# Editing an antibody Fv against a KTSC domain-containing protein

The target was a KTSC domain-containing protein from a Lentisphaerota bacterium, possibly represented by just one of its domains.

Target sequence: MHPVESSLIAKAGYDAETQTLAIQLVNSSDVYNYQGVPQDIYDGFLAAESKGSYYVSTIKAKYPALKSE

The site comprised a helical stretch with neighbouring strands and loops, and it presented a mixture of hydrophobic, polar and charged side chains.

Starting Fv: VH: QVQLVQSGAEVKKPGASVKVSCKASGYTFENVQISWVRQAPGQGIEWMGWIFLDDGNTNYAQKVQGRVTMTTDRSTSTAYMDLRSLRSDDTAVYYCARTQYIYTDDFDELKLTQVWGQGTTVTVSS VL: DVVMTQSPLSLPVTLGQPASISCRSSQSLEEYPLGSDLNWFQQRPGQSPRRLIYKGSELSSGVPDRFSGSGSGTDFTLKISRVEAEDVGFYYCMQDFMIPYTFGGGTKVEIK

Here is the predicted structure of the unmutated complex.
């Protein structure tokens, strides 16, 4: 998990072999592990001017998540 | 605004398949989800799955996984739900719902619109 | 799966009086700071469902402001400040926090 510059997203991590995108939101201990996320979606997230807007519209809305502790 | 028109009622025998169509009057595909739910007689609402129009990405409820396929035809703005190996407990009214997500630059102001089809009655009986 | 439990199952109401419907989820629907992934639907007799509330408390376009949603975490409430005849029907909560999306069992609102 790496810090990201965002008013919404504190940290993100991606495992290409499992296609799992982990997201931790600001001021939260929860981690959301989004399943089946293709590499080009993650690359778009990294390149987005607003990672928060990209997350809500493209990741959260389209991919199932598993919550971890 | 967008309207959704579903195909007509179906009567099927156990073991058959049904394919319900859901035609939209609009052409916006970005961030648009088509959801399918069903409602058995005298019962509540059960989510079956969704498909996104822009990339065809699907997710199905585990209860119908393996028996359902959701597809889209962008040229006709029509979504389809194909349910196979029908059983009597698949008797229900099937609804499609179109949800468009509209995000502002400030993600705190998510706005969504949703439109429902009129429902398609599917009866599965011997 | 996230289990959604509604109460009451049947709610006889008097026209012009307030009504309240409760929904409890088996796990938190809070996605701080985004809010709660909880929705309320109305289904009038013989009609398709209609979304009234999304994100726990946001009123859908075209929905009268006598409807309001409140609550967070696992406990949510739909309120009708003054019941009108057109409010008769079934009301469902639904979570879109994680798949499968799940609905509560419904509350029948009827005029007594």
């Amino acid at each position: 998990m790496h810090p990201v510059e965002s008013s919404l997203i504190a940290k993100a991590g991606y495992d290409a072999e499992t296609q799992t995108l982990a997201i931790q939101l600001v001021n939260s201990s929860d981690v959301y592990n989004y399943q089946g996320v293709p590499q080009d979606i993650y690359d778009g997230f990294l390149a987005a001017e607003s990672k928060g807007s990209y997350y809500v519209s493209t990741i959260k809305a389209k991919y199932p998540a598993l919550k971890s502790e | 605004q967008v309207q959704l028109v579903q195909s007509g009622a179906e009567v099927k025998k156990p073991g058959a398949s049904v394919k319900v169509s859901c035609k939209a009057s609009g052409y916006t595909f970005e961030n648009v989800q088509i959801s399918w739910v069903r409602q058995a007689p005298g019962q509540g609402i059960e989510w079956m799955g969704w498909i996104f129009l822009d990339d065809g990405n699907t997710n199905y409820a585990q209860k119908v996984q393996g028996r359902v396929t959701m597809t889209t035809d962008r040229s006709t703005s029509t979504a389809y739900m194909d349910l196979r190996s029908l059983r009597s407990d698949d008797t229900a009214v099937y609804y499609c719902a179109r949800t468009q997500y509209i995000y502002t630059d400030d993600f705190d102001e998510l706005k969504l619109t949703q439109v429902w089809g009129q429902g398609t009655t599917v009866t599965v009986s011997s | 799966d996230v289990v959604m439990t509604q109460s009451p199952l049947s709610l006889p109401v008097t026209l012009g009086q307030p009504a309240s419907i409760s929904c409890r989820s088996s796990q938190s629907l809070e996605e701080y700071p985004l809010g709660s992934d909880l929705n309320w639907f109305q289904q009038r007799p013989g009609q398709s469902p209609r979304r009234l509330i999304y994100k726990g408390s946001e009123l859908s376009s075209g929905v009268p402001d006598r409807f309001s949603g409140s609550g967070s975490g696992t406990d949510f409430t739909l309120k009708i400040s003054r019941v009108e005849a057109e409010d008769v029907g079934f009301y469902y909560c639904m979570q879109d926090f994680m798949i499968p999306y799940t609905f509560g069992g419904g509350t029948k609102v009827e005029i007594k």

Structures and outcomes were both computed, so every change in binding described here was a prediction rather than a measurement. Binder residues are marked HC (heavy chain) or LC (light chain) and numbered sequentially along each chain. Each round edited the working design, the best found up to that point.

## Round 1

HC N59L + HC Y103W + HC F107P + LC L34Y ranked worse than the start and was dropped. The edits spanned CDR-H2, CDR-H3 and CDR-L1, but neither design could be placed reliably on the target, so contacts offered no explanation.

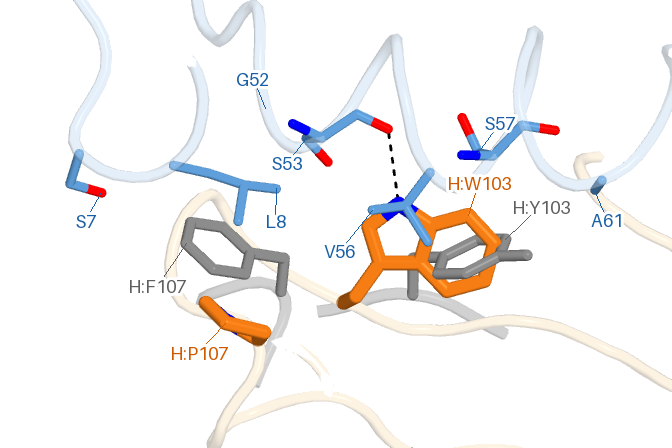
HC Y103W + HC F107P, with old side chains in gray, new ones in orange, and target residues including S7, L8 and V56 in blue. Only one of the repeated predictions is pictured each time, with dashes for its possible hydrogen bonds; the discussion ignores those that don't recur across predictions.

## Round 2

HC Y103W + LC E31M was predicted to strengthen binding and became the working design. A defined pose emerged, with HC W103 in CDR-H3 against target V56 and LC M31 in CDR-L1 against target L8 and K60. The larger ring and the uncharged, flexible methionine plausibly suited these hydrocarbon surfaces, though neither edit was tested alone.

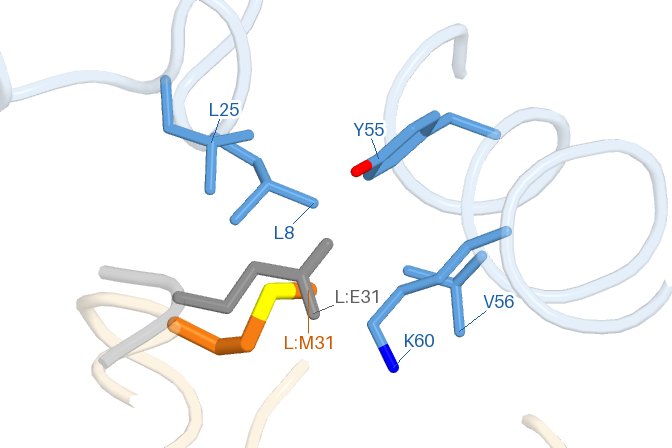
LC E31M near target L8, V56 and K60, with the old binder laid onto the new pose.

## Round 3

HC I102S + LC Y32P left predicted binding about the same and was not kept. In CDR-H3, serine grazed target V56, where isoleucine had made no lasting contact. In CDR-L1, proline exchanged tyrosine's packing on target N27 for glancing contact with target L25, V26 and S28. New interactions elsewhere, including a hydrogen bond from HC D105 to target S7, brought no net gain.

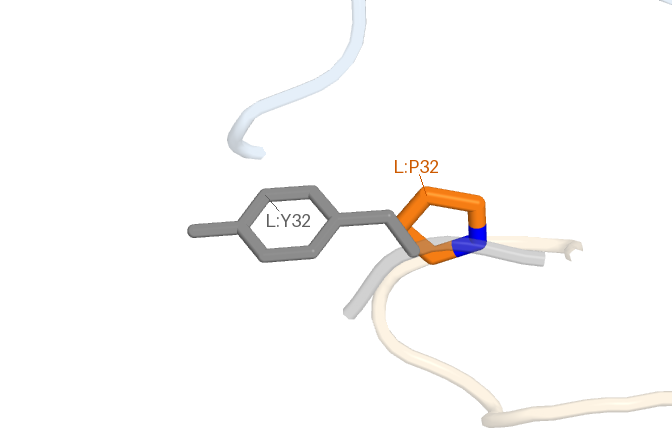
LC Y32P, with the old binder laid onto the new pose and no target residue close enough to draw.

## Round 4

HC N57K + HC D108K + LC Y32P + LC F97L scored above the working design and was carried forward. In CDR-H2, the longer HC K57 packed against target K62 and Y63, which asparagine had only brushed. HC K108 in CDR-H3 made no stable contact, and the LC edits gave up packing on target N27 and Y32. Meanwhile, HC F107 gained packing on target S7 and V56, and HC D106 hydrogen-bonded to target S50, so part of the benefit may have been indirect.

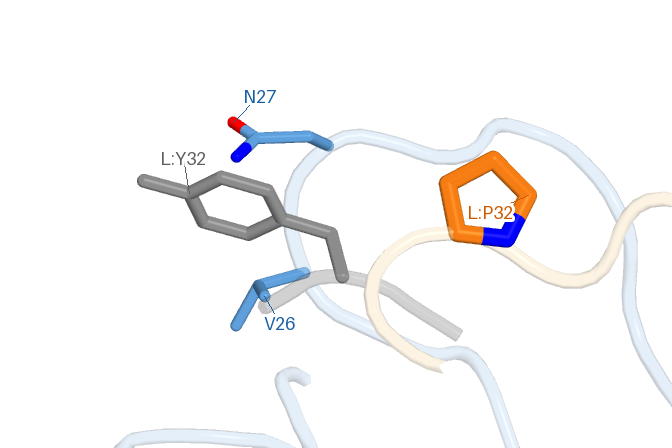
LC Y32P beside target V26 and N27.

## Round 5

HC K57N + HC F107G + LC S60D was predicted to weaken binding and was discarded. Asparagine kept only a faint contact with target K62. HC F107 had lain against target S7, L8, G52 and V56, whereas glycine offered a backbone hydrogen bond to target S53. Lost packing was the likely cost, since LC position 60 in CDR-L2 stayed off the interface.

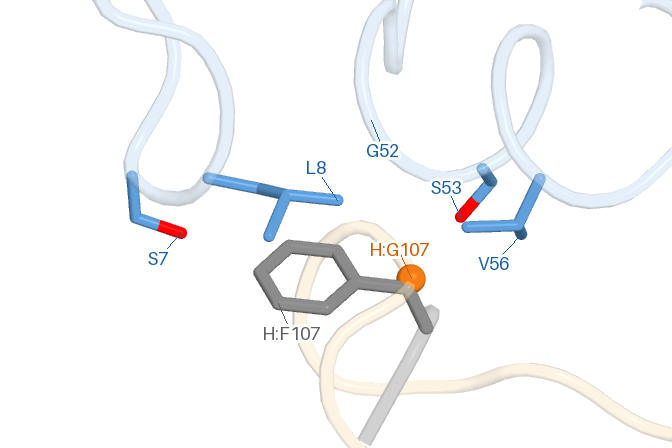
HC F107G near target S7, L8, G52, S53 and V56.

## Round 6

HC T99K + HC Y101V + HC T104D ranked better and became the working design. None of these CDR-H3 positions had contacted the target steadily, and afterwards only HC V101 did, against target V56. The pose shifted: HC W103 gained a hydrogen bond to target S7 and packing on target L8 and G52, while HC N59 and HC D106 lost hydrogen bonds. The edits may together have seated the loop better.

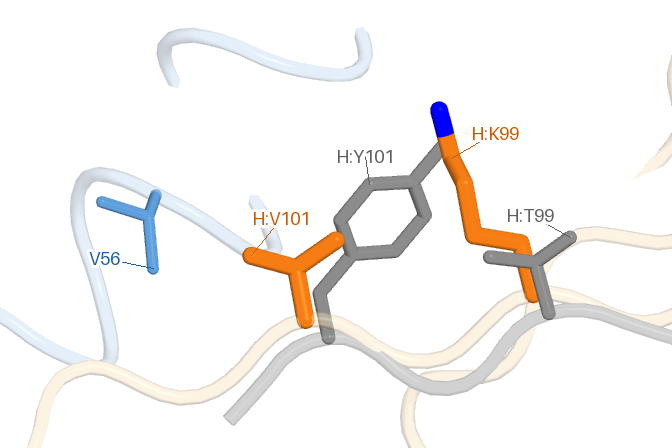
HC Y101V + HC T99K and target V56, with the old binder laid onto the new pose.

## Round 7

HC F107T + HC E109N scored level with the working design and was not adopted. Neither CDR-H3 position engaged the target before or after. HC F107 had left the interface with the change of pose, which probably made its ring dispensable.

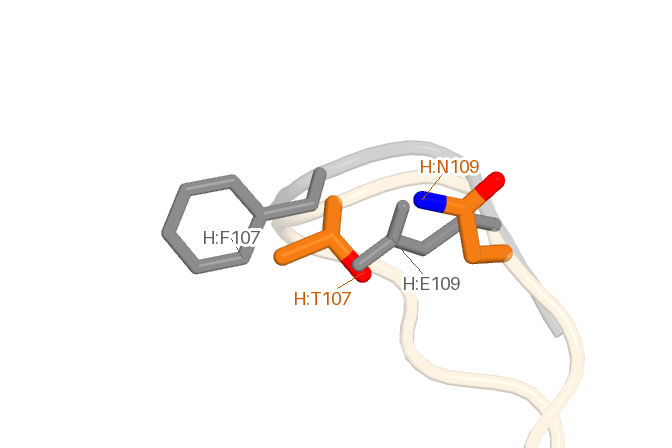
HC F107T + HC E109N, with no target residue within drawing range.

## Round 8

HC D54Y + HC W103T was predicted to impair binding greatly and was rejected. Tyrosine removed a CDR-H2 salt bridge to target K62. Threonine rested on target V56 without reproducing tryptophan's hydrogen bond to target S7 or its packing across target L8, G52 and S53. The pose shifted, and HC D105 lost its hydrogen bonds. Either edit could have driven the decline.

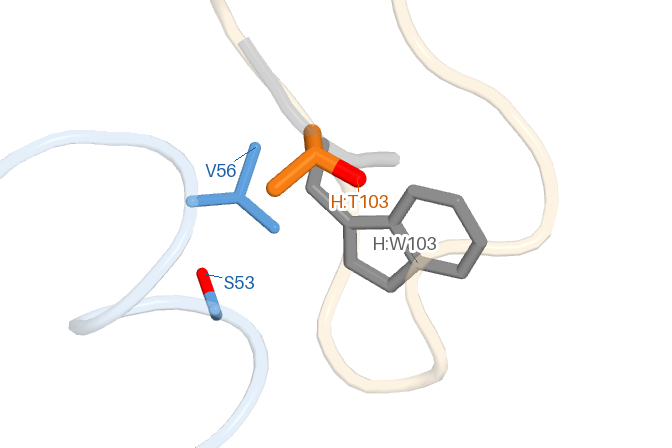
HC W103T near target S53 and V56, with the old binder laid onto the new pose.

## Round 9

With HC F52G + HC D105L + HC L110F, predicted binding was much weaker, and the working design stood. Glycine removed the CDR-H2 ring that had covered target A61 and K62. In CDR-H3, leucine could not replace aspartate's hydrogen bonds to target S7 and S50. HC position 110 stayed against target V56, making the other edits the likelier causes.

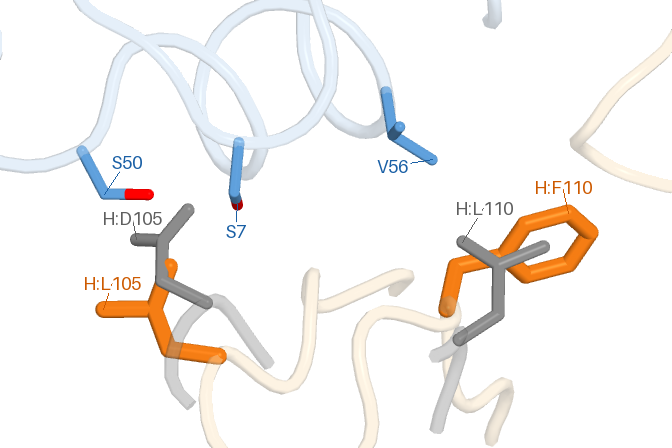
HC D105L + HC L110F near target S7, S50 and V56.

## Round 10

HC D105N + LC L34S + LC D37W + LC Y101F ranked far worse and was dropped. The variant had no dependable pose. Previously, HC D105 had bonded to the target serines, LC L34 had packed against target L8, L25 and K60, and LC D37 had formed a salt bridge with that lysine. Disturbing these anchors together probably unseated the binder; LC Y101 in CDR-L3 had held no steady contact.

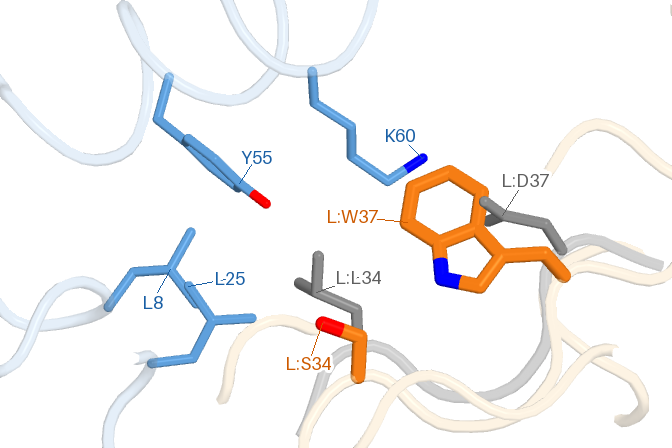
LC L34S + LC D37W near target L8, L25, Y55 and K60, with the variant laid onto the earlier pose.

## Round 11

HC F52H + HC D54M + HC I102L + LC D37R scored below the working design and was set aside. The binder took a different pose, with HC H52 hydrogen-bonding to target A16, E17 and Q19, and HC L102 against target N33, L66 and S68. Methionine and arginine could not preserve the salt bridges to target K62 and K60, which may have favored the move.

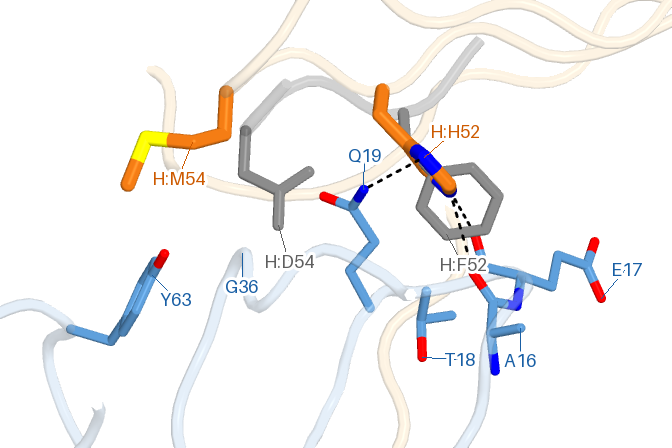
HC F52H + HC D54M near target A16, E17, Q19 and G36, with the old binder laid onto the new pose.

## Round 12

HC V32A + LC S60D made no clear difference to predicted binding and was not kept. These CDR-H1 and CDR-L2 positions remained outside the interface. A close approach between the like charges of LC K55 and target K60 disappeared, without evident benefit.

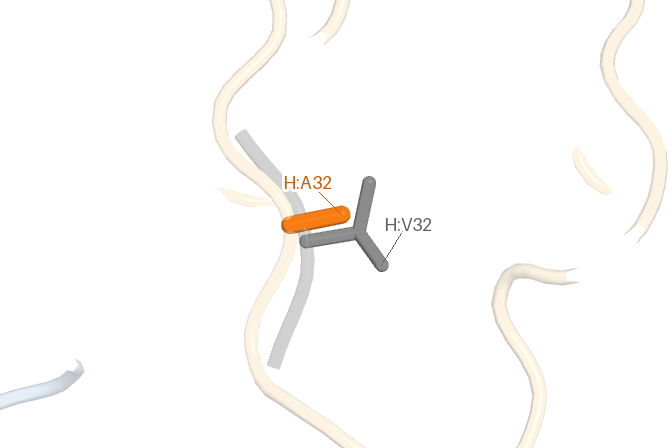
HC V32A, with no target residue near enough to show.

## Round 13

HC E109N + HC T113K + LC S60D ranked about the same, leaving the working design in place. None of these positions contacted the target persistently in either form, which likely explained their tolerance of altered charge. HC W103 gained packing on target S7 and a backbone hydrogen bond to target S53, to no apparent effect.

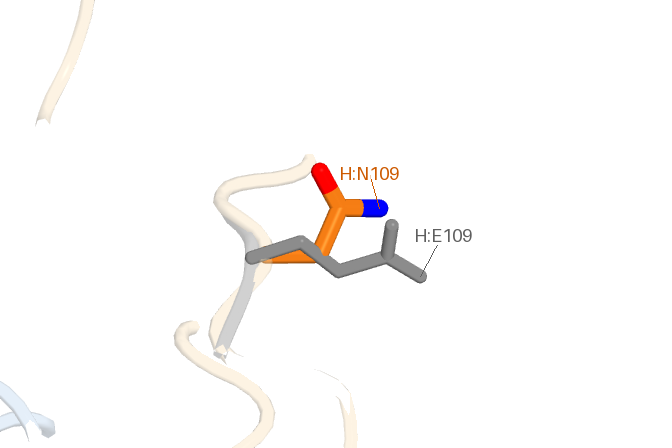
HC E109N, with no target residue close enough to appear.

## Round 14

HC F52E + HC D105K + HC K108E + LC Y101W was predicted to weaken binding sharply and was discarded. HC E52 still met target K62 but lost target A61, suggesting that an opposite charge did not substitute for the ring. HC K105 lost the hydrogen bonds to target S7 and S50, another plausible cause. HC position 108 remained against target S7, and LC W101 merely skimmed target A61.

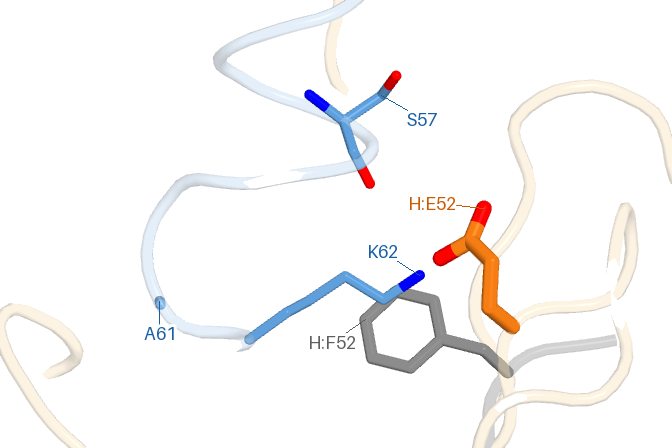
HC F52E beside target S57, A61 and K62.

## Round 15

HC W103Y + LC M31E, restoring the starting residues, scored far below the working design and was rejected. Glutamate kept methionine's packing on target Y32 and K60, and its additions included a salt bridge to that lysine and a hydrogen bond to target Y55. However, the pose shifted: HC Y103 lay on target V56 and S57, away from tryptophan's patch, and HC V101 and HC D105 lost their holds. The CDR-H3 losses, perhaps with the cost of burying a charge, apparently outweighed the gains.

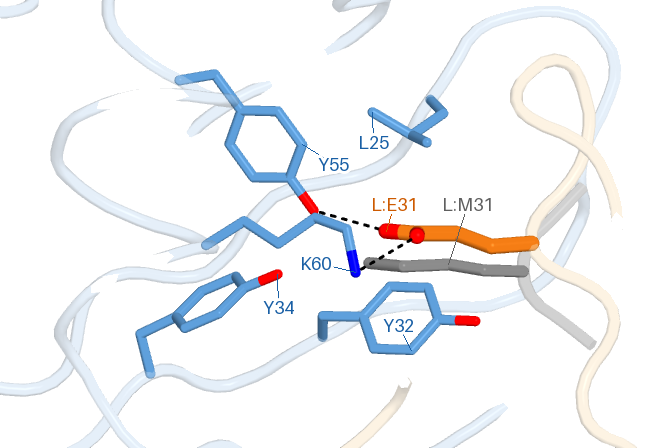
LC M31E among target L25, Y32, Y34, Y55 and K60.

## Round 16

For HC F52L + HC D105Q + HC K108R + LC D37T, predicted binding was far weaker, and the edits were dropped. Leucine scarcely reached target K62, while the other edited positions lost their contacts with target S7, S50 and K60. The shifted pose also broke the salt bridge from HC D55 to target K62, so the penalty may have been spread across the interface.

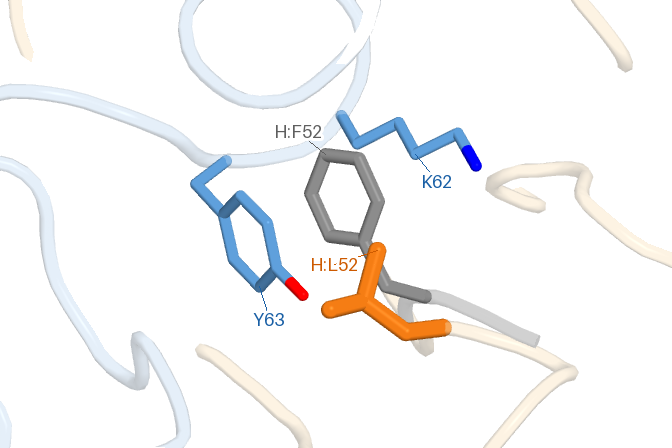
HC F52L near target K62 and Y63, with the old binder laid onto the new pose.

## Round 17

HC D55L + HC K57R ranked far worse and was not retained. No reliable pose remained. HC D55 had paired with target K62, and HC K57 had packed against target K62 and Y63. Removing the acid while placing a bulkier cation beside that lysine was probably unfavorable, although the two effects were not separated.

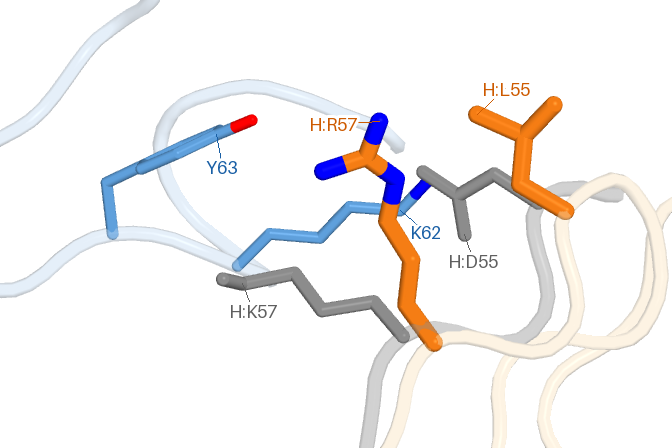
HC K57R + HC D55L near target K62 and Y63, with the variant laid onto the earlier pose.

## The final design

The best design came from round 6 and carried HC N57K + HC T99K + HC Y101V + HC Y103W + HC T104D + HC D108K + LC E31M + LC Y32P + LC F97L. It ranked far better than the start, and its interface was predicted with moderate confidence.

Final Fv: VH: QVQLVQSGAEVKKPGASVKVSCKASGYTFENVQISWVRQAPGQGIEWMGWIFLDDGKTNYAQKVQGRVTMTTDRSTSTAYMDLRSLRSDDTAVYYCARKQVIWDDDFKELKLTQVWGQGTTVTVSS VL: DVVMTQSPLSLPVTLGQPASISCRSSQSLEMPPLGSDLNWFQQRPGQSPRRLIYKGSELSSGVPDRFSGSGSGTDFTLKISRVEAEDVGFYYCMQDLMIPYTFGGGTKVEIK

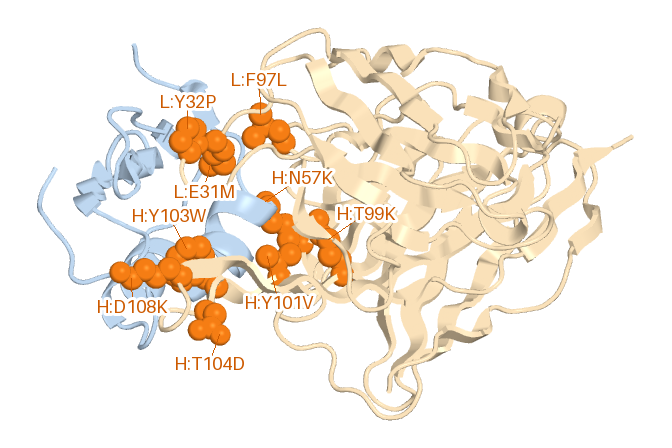
The final complex, with the target in pale blue, the binder in pale orange and side chains differing from the start as orange spheres.

## What this target wants from a binder

Because edits came in groups, the preferences at single positions were inferred. The predictions favored surrounding each of two target lysines with both negative charge and packing. Target K62 took aspartates at HC 54 and HC 55, the rings of HC W50 and HC F52, and the long chain of HC K57. Target K60 took LC D37 with hydrophobic LC M31 and LC L34, while LC P33 and LC L34 covered target L8 and L25.

In CDR-H3, the predictions favored tryptophan at HC 103 for broad packing and a hydrogen bond to target S7, aspartate at HC 105 for target S7 and S50, and hydrophobic residues at HC 101 and HC 110 against target V56. Rounds confined to noncontacting positions changed little. The predictions disfavored sets of edits that shrank HC W103, replaced HC F52 or HC D105, or removed the acids facing the target lysines, even when new contacts appeared in exchange.